# A minibinder interface with a molluscan sorting nexin-24-like protein

## The starting interface

The starting design is a 74-residue minibinder that sets three helices against a sorting nexin-24-like protein from Mollusca. All structures and binding outcomes described here are computed, and none comes from an experiment.

Target sequence, possibly a single domain: MIRVSIPSFRKVEGENDRSYTVFYVQVWMSGRYNSVERRYTEFEDLHKQLKKLIATPEFPPKKMLKWNHKVLEQRRQRLQLYIQTVCQTTSSNGYIPPALFNFLELEPYEPGFEDQCVEMSRDP

Starting binder sequence: MKKYYGQFLYNFYLQKDPERKKLLARFYLRARKRFSKEKAYEIMGKLAYKFAKAGFKLSPEEHEKIFEKLIKEQ

The two are predicted to dock like this:
């Protein structure tokens, strides 16, 4: 089971007074915690890859009239709902697309895996 | 290289259908007869992707064809 949330966002100052917003993504899977910071365009790229493979919810619009905190908070909430829905879909399908795996920067688990495979292959 | 190790394991651990898990486990063990653990994970990552993309609706013959093709590409 993958649990994911986007509790916050922050402004990052780029070169030449250009700034952009990153969203803080928390992910939890089977006793492991990870976090990444992702921009809206990275979510957009993820969506473009996922919609070819699985059913996805509606993706939040790119256009914004103003860049204020209230509008960014709405975007945070919509992106959180999106990623939570996608993670639920992958859990139901029993497969995590490579794009989602890479986006969340997940780590592998190996303890006891081969023993589990042997046990599952035995049919009395 | 971490991605190959992790992709199959995540797809295996997230799979709730016991028949699908058994199917993937059996192919993994077959790959391990010929290849290292690392290479077997790489092969199984590609295999799990193809099976999931088809919604796990492939025939046993189609499963075998895909597996043999991936083995030959090694």
């Amino acid at each position: 089971m993958i649990r994911v949330s986007i509790p916050s966002f922050r402004k990052v100052e780029g070169e030449n007074d250009r700034s952009y917003t990153v969203f803080y993504v928390q992910v939890w899977m089977s006793g492991r915690y990870n976090s990444v910071e992702r921009r809206y365009t990275e979510f957009e790229d993820l969506h473009k890859q996922l919609k070819k493979l699985i059913a996805t919810p509606e993706f939040p619009p790119k256009k914004m009239l103003k860049w204020n905190h209230k509008v960014l908070e709405q975007r945070r909430q919509r992106l959180q709902l999106y990623i939570q829905t996608v993670c639920q879909t992958t859990s139901s399908n029993g497969y995590i697309p490579p794009a989602l795996f890479n986006f969340l920067e997940l780590e592998p688990y190996e303890p006891g895996f081969e023993d589990q495979c042997v046990e599952m292959s035995r049919d009395p | 290289m971490k991605k190959y190790y992790g992709q199959f394991l995540y797809n295996f651990y997230l799979q709730k259908d016991p028949e699908r898990k058994k199917l993937l486990a059996r192919f993994y063990l077959r790959a391990r007869k010929r290849f290292s653990k690392e290479k077997a994970y790489e092969i199984m990552g590609k295999l799990a992707y193809k099976f999931a993309k088809a919604g796990f609706k492939l025939s046993p013959e189609e499963h075998e064809k895909i597996f043999e093709k991936l083995i030959k590409e090694q």

On binder helix 1, Tyr10 and Leu14 meet a hydrophobic patch around target Met29, while Phe8, Leu9, Phe12 and Tyr13 gather around target Phe113. Helix 2 follows the target from Phe113 to Asp123, mixing nonpolar contacts with salt bridges. Helix 3 reaches target Phe113 through Tyr41 and target Tyr95 through Tyr49.

Each design is made from the running best and compared with it. Mutations are always in the binder, and target residues are marked as such.

## The target's Met29 patch and C-terminal stretch

With tyrosine in place of Lys22 and serine in place of Ala25, both on helix 2, the binder is predicted to bind more weakly. In the starting design, Lys22 forms a salt bridge with target Asp123, and Ala25 lies against target Cys117. The variant cannot be placed reliably, but either the lost charge or the added hydroxyl at a nonpolar contact could be responsible.

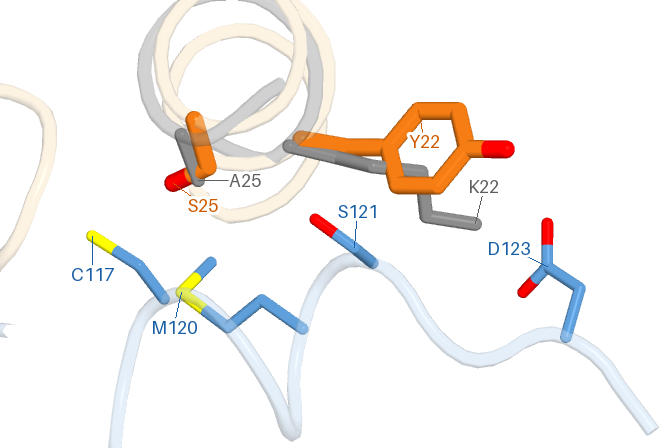
Tyrosine in place of Lys22 and serine in place of Ala25, overlaid on the earlier pose near target Cys117 and Asp123, with old side chains gray, new ones orange and target residues blue. Dashes in these pictures mark polar contacts in a single prediction; the text counts only contacts that most of the models share.

Alanine in place of Leu14, on helix 1, gives a design predicted to bind more weakly. The leucine touches target Met1, Ile2 and Met29. No dependable pose emerges for the variant, though a methyl group is probably too short to cover this hydrophobic surface.

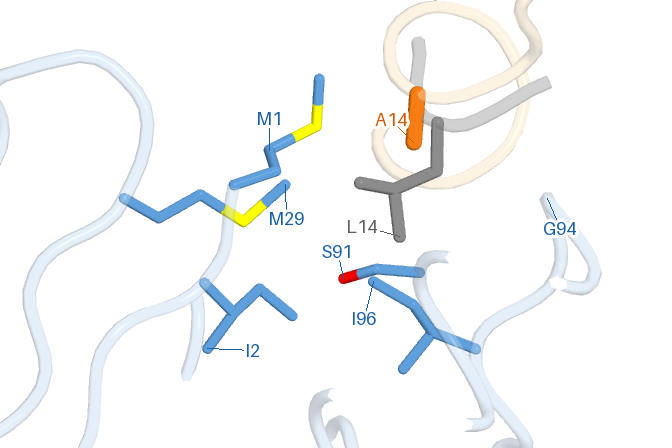
Alanine in place of Leu14, beside target Met1, Ile2 and Met29.

A design with valine in place of Tyr10 and methionine in place of Tyr49 is predicted to bind more tightly and becomes the running best. On helix 1, Val10 gives up the tyrosine's hydrogen bond to the backbone of target Glu107, but keeps target Met29, Phe101 and Leu106 and adds target Ile96 and Pro108. On helix 3, Met49 only grazes target Tyr95, where Tyr49 had rested. A compact nonpolar side chain may suit the patch at position 10, although the effects of the two mutations cannot be separated.

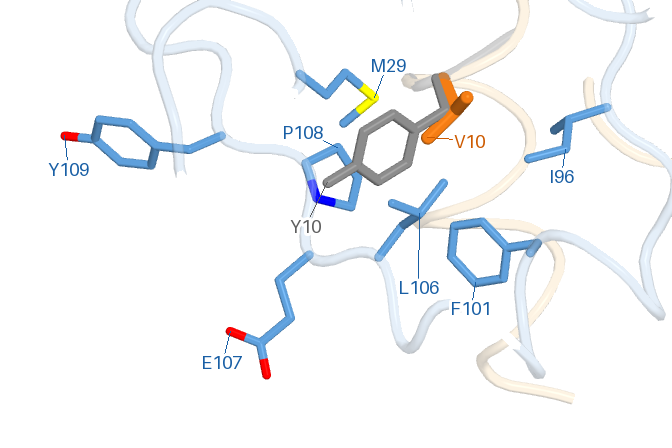
Valine in place of Tyr10, among target Met29, Ile96, Phe101, Leu106 and Pro108.

With phenylalanine in place of Lys21, on helix 2, the binder is predicted to bind far more weakly. Lys21 lies along target Met120, and the variant has no trustworthy pose for comparison. Lysine can offer its flexible carbon chain to a methionine while leaving its charge in water, an arrangement that a rigid ring may be unable to copy.

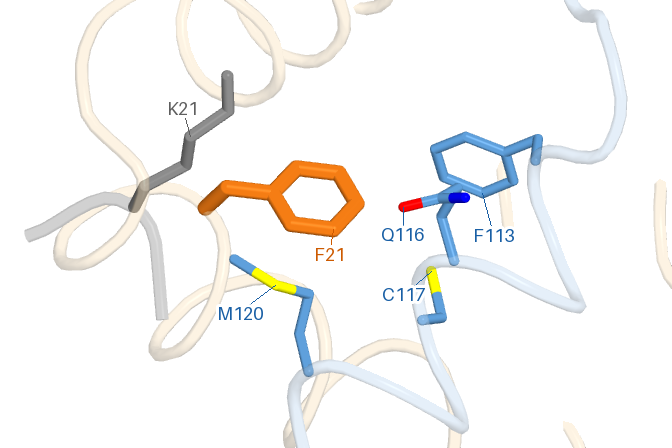
Phenylalanine in place of Lys21, near target Gln116, Cys117 and Met120.

Tyrosine in place of both Phe8 and Leu14 yields a design predicted to bind more weakly. In the running best, these helix 1 residues contact target Phe113 (Phe8) and target Ile2 and Gly94 (Leu14). The new contacts are uncertain. Both mutations bring a hydroxyl to a largely nonpolar site, and position 14 also gains bulk, any of which might spoil the fit.

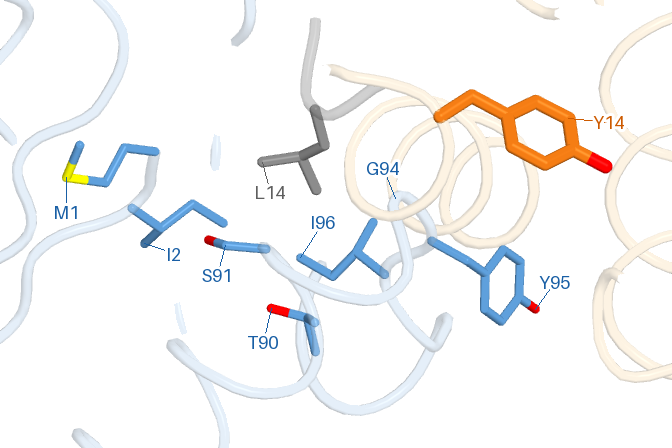
Tyrosine in place of Leu14, overlaid on the earlier pose near target Ile2 and Gly94.

## Around target Tyr95, Pro108 and the C-terminal helix

Given leucine in place of Asn11 and asparagine in place of Arg32, the binder is predicted to bind more weakly. On helix 1, Leu11 still touches target Tyr95, but its side chain cannot make the asparagine's hydrogen bond to the backbone of target Ile96. On helix 2, the short, neutral Asn32 loses the salt bridge to target Glu114 and finds no stable partner. Either polar loss could explain the result.

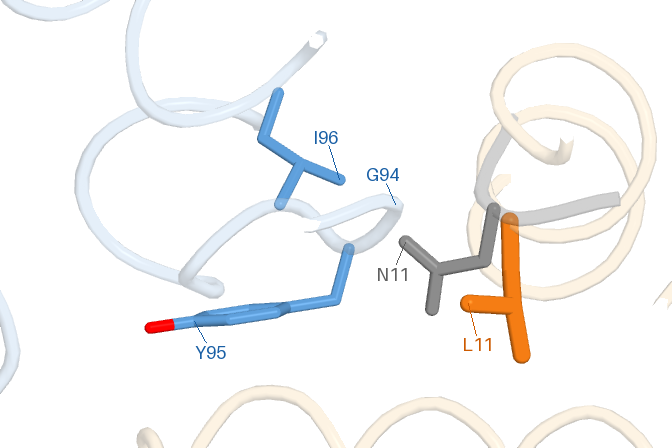
Leucine in place of Asn11, beside target Gly94, Tyr95 and Ile96.

Leucine in place of Arg26, together with isoleucine in place of Ala52, gives a design predicted to bind far more tightly, and both are carried forward. On helix 2, Leu26 stays against target Ser121 but loses the arginine's hydrogen bond to that residue's backbone and its salt bridge to target Asp123. Nearby, Lys22 gains contact with target Met120 and a hydrogen bond to the backbone of target Asp123. On helix 3, Ile52 keeps the alanine's contact with target Tyr95 and extends to target Leu53. Wider hydrophobic coverage plausibly outweighs the polar losses, though neither mutation is tested alone.

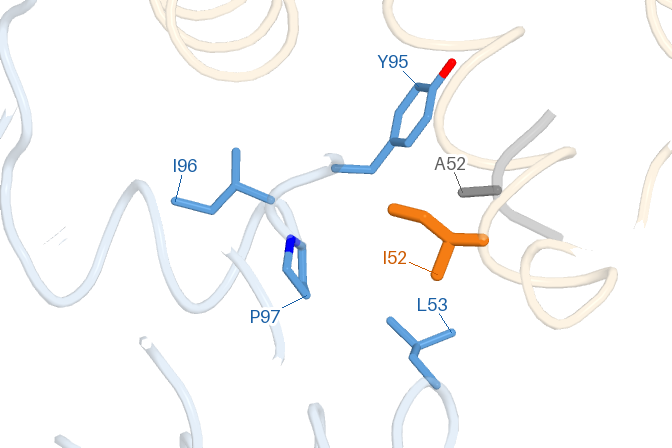
Isoleucine in place of Ala52, next to target Leu53 and Tyr95.

The design with leucine in place of Gly6, on helix 1, is predicted to bind far more weakly. Glycine only skims target Phe101 and Pro108, whereas leucine presses against both. Elsewhere, Leu9 loses target Tyr109, and Lys37 loses its salt bridge to target Glu114. The added side chain may act as a wedge that shifts the binder, so more local contact need not mean a better overall fit.

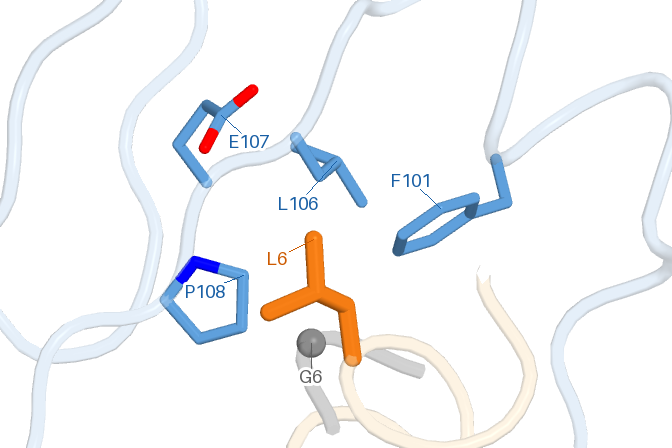
Leucine in place of Gly6, facing target Phe101 and Pro108.

With tryptophan in place of Phe12 and proline in place of Phe51, the binder is predicted to bind much more weakly. On helix 1, Trp12 retains target Phe113 and Met120 but loses target Gln116. Pro51 makes no lasting contact, where the phenylalanine met target Tyr95. Proline lacks a backbone amide hydrogen and may disturb helix 3, although the larger ring at position 12 could also contribute.

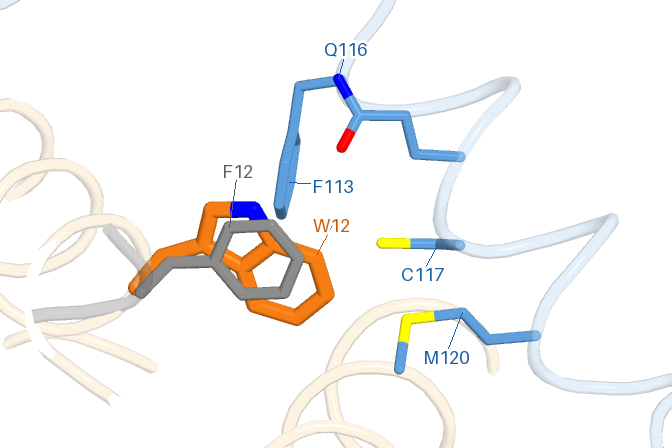
Tryptophan in place of Phe12, near target Phe113, Gln116 and Met120.

Isoleucine in place of Phe51 produces a design predicted to bind more tightly, which becomes the running best. Both side chains rest on target Tyr95. Elsewhere, Gln15 gains a hydrogen bond to the backbone of target Gly94, and Leu24 leaves target Tyr95. A smaller hydrophobic residue that can still support a helix may let the binder settle against this target loop, though the contacts offer only a partial explanation.

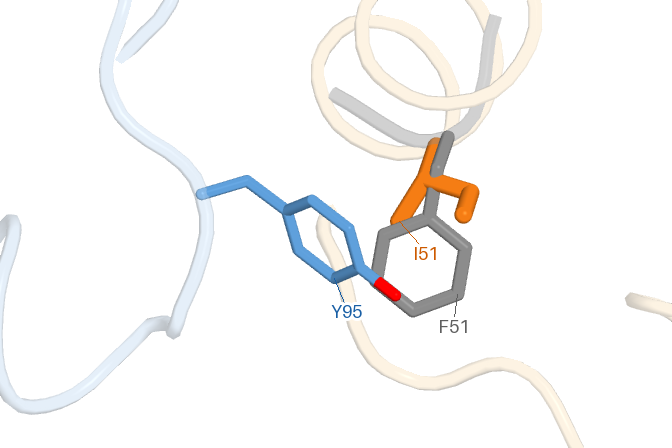
Isoleucine in place of Phe51, beside target Tyr95.

## Helices 1 and 3 against the target's loops

A design carrying tyrosine in place of Gln7 and valine in place of Asn11, both on helix 1, is predicted to bind far more weakly. Tyr7 keeps target Pro98 but loses target Phe101. Val11 retains neither the contact with target Tyr95 nor the hydrogen bond to the backbone of target Ile96. That bond is also missing with Leu11, which suggests that it matters, although each replacement comes with a second mutation.

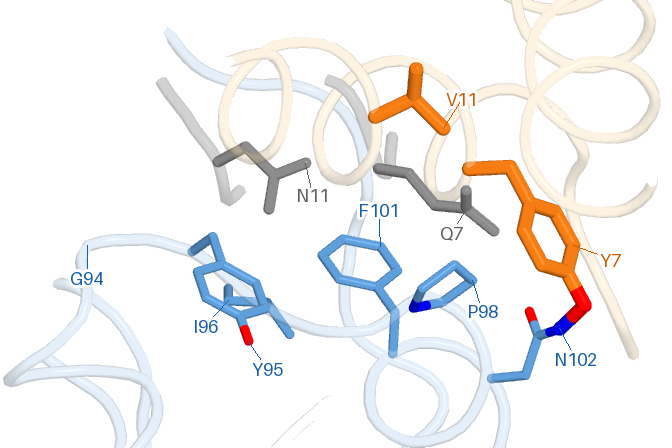
Tyrosine in place of Gln7 and valine in place of Asn11, with target Tyr95, Ile96, Pro98 and Phe101.

With glutamine in place of Leu14 and serine in place of Ala48, the binder is predicted to bind much more weakly. Leu14 spans target Met1, Ile2, Thr90, Ser91 and Gly94, while glutamine reaches only target Ser91. On helix 3, Ser48 touches target Tyr95 as the alanine does. Lost hydrophobic packing at position 14 would agree with the Ala14 and Tyr14 designs, but the serine may share the cost.

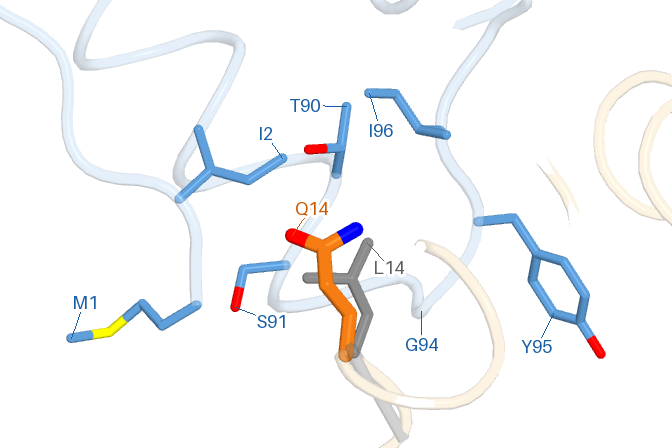
Glutamine in place of Leu14, among target Met1, Ile2, Thr90, Ser91 and Gly94.

Arginine in place of Phe8 gives a binder predicted to bind far more weakly. The phenylalanine ring sits against target Phe113, whereas arginine merely brushes target Glu107 and forms no salt bridge. Tyr5 and Tyr13 also lose their hydrogen bonds to target Glu110. The pairing of nonpolar rings appears to help hold helix 1 in position.

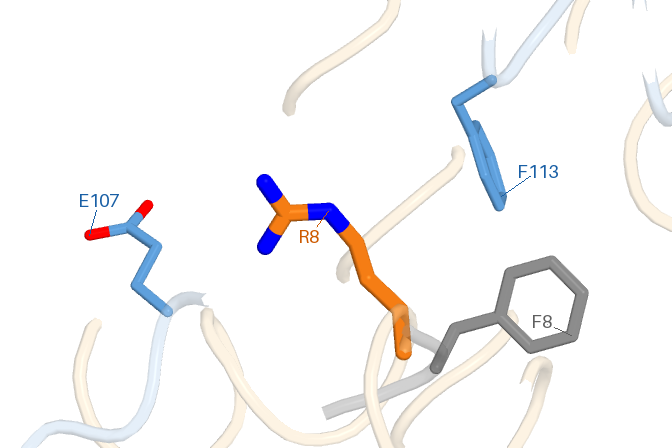
Arginine in place of Phe8, with target Glu107 and Phe113.

The design with glutamate in place of Gln7 is predicted to bind about as tightly as the running best, which keeps its glutamine. Both residues lie against target Pro98 and Phe101. They are nearly identical in shape, so this site seems to tolerate a negative charge when the fit is preserved.

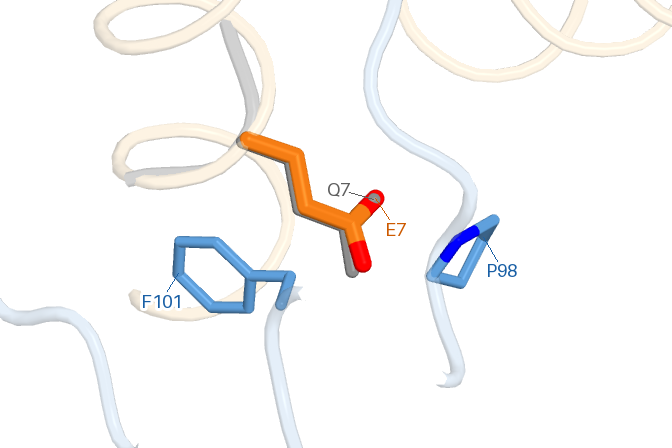
Glutamate in place of Gln7, beside target Pro98 and Phe101.

Tyrosine in place of Val10, combined with isoleucine in place of Tyr13, gives a design predicted to bind far more weakly. In the running best, Val10 nestles among target Met29, Ile96, Phe101 and Pro108, while Tyr13 touches and hydrogen-bonds to target Glu110. The variant's placement is unresolved. The restored ring may crowd position 10, and isoleucine has no hydroxyl to offer the glutamate.

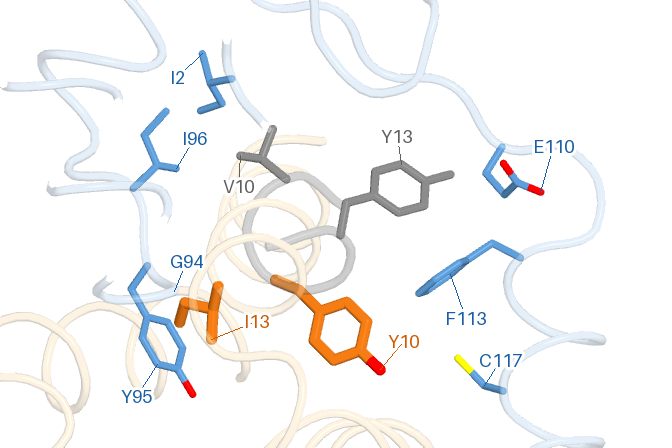
Tyrosine in place of Val10 and isoleucine in place of Tyr13, overlaid on the earlier pose near target Ile96, Glu110 and Phe113.

With isoleucine in place of Ala48, the binder is predicted to bind much more weakly. Either residue contacts target Tyr95, but the surroundings rearrange: Arg20 now touches that tyrosine, Val10 trades target Ile96 for target Leu106, and Tyr5 loses its hydrogen bond to the backbone of target Glu110. The branched side chain probably needs more room than this close approach allows.

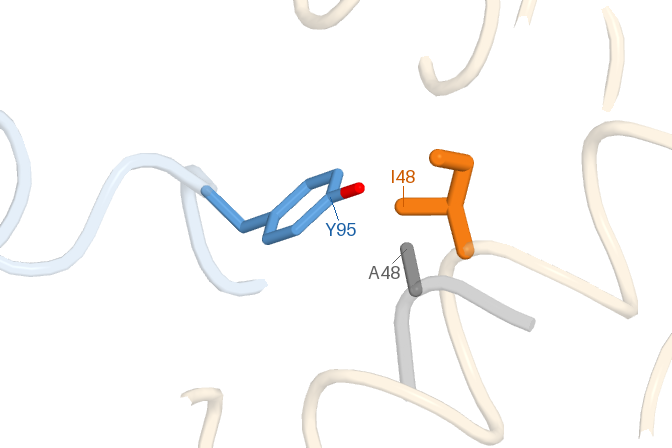
Isoleucine in place of Ala48, next to target Tyr95.

Asparagine in place of Leu9, on helix 1, yields a design predicted to bind more weakly. Leucine covers target Pro108, Tyr109, Glu110 and Phe113. Asparagine keeps target Pro108 and Tyr109 and adds a hydrogen bond to the latter's backbone, but no longer reaches target Glu110 or Phe113. The new bond apparently does not repay the lost nonpolar packing.

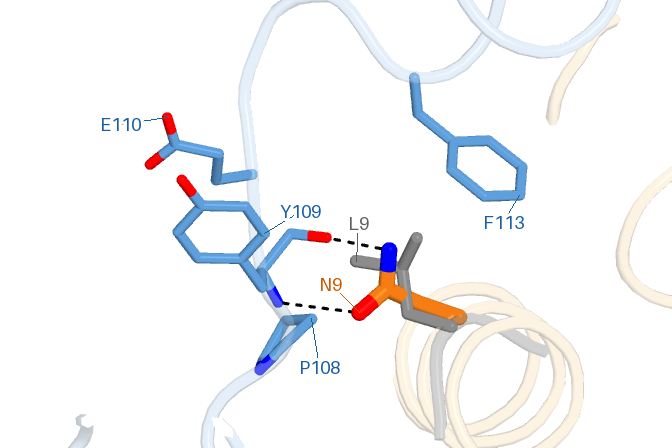
Asparagine in place of Leu9, with target Pro108, Tyr109, Glu110 and Phe113.

## The whole interface

The best design overall carries valine in place of Tyr10, leucine in place of Arg26, methionine in place of Tyr49, isoleucine in place of Phe51 and isoleucine in place of Ala52. It is predicted to bind far more tightly than the starting design, and its interface is modelled with confidence.

Final binder sequence: MKKYYGQFLVNFYLQKDPERKKLLALFYLRARKRFSKEKAYEIMGKLAMKIIKAGFKLSPEEHEKIFEKLIKEQ

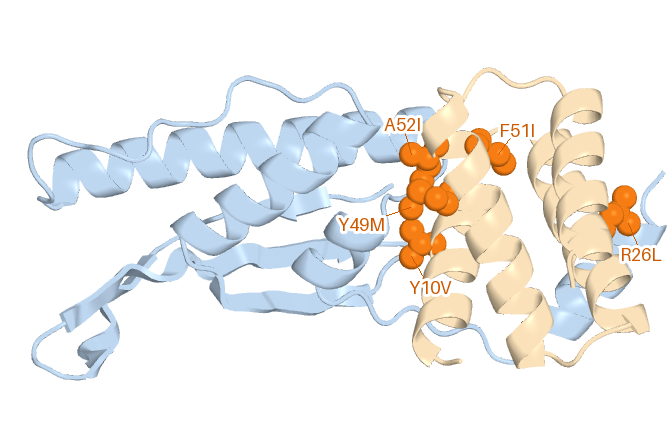
The final complex, with the target pale blue, the binder pale orange and the side chains that differ from the start as orange spheres.

On helix 1, the predictions favor a closely fitted hydrophobic face: Phe8, Leu9 and Phe12 around target Phe113, a compact valine at position 10 near target Met29, and leucine at position 14 against target Met1 and Ile2. Position 6 does better as glycine than as leucine, and position 7 accepts glutamine or glutamate. Hydrogen bonds from Asn11 to the backbone of target Ile96 and from Tyr13 to target Glu110 appear worth keeping, although the evidence for positions 10 to 13 comes from paired mutations.

On helix 2, the favored design has Lys21 and Lys22 beside target Met120, nonpolar Ala25, Leu26 and Leu29 along the target's C-terminal helix, and Arg32 paired with target Glu114. On helix 3, the predictions favor aliphatic side chains around target Tyr95: a small alanine at position 48, and isoleucine at positions 51 and 52, the latter also reaching target Leu53. Of the retained mutations, only Ile51 shows its benefit in isolation.

The predictions argue against bulk at positions 6 and 48, an aromatic ring at position 21, polar or charged replacements at positions 8 and 9, a shorter or more polar residue at position 14 and, less certainly, proline within helix 3.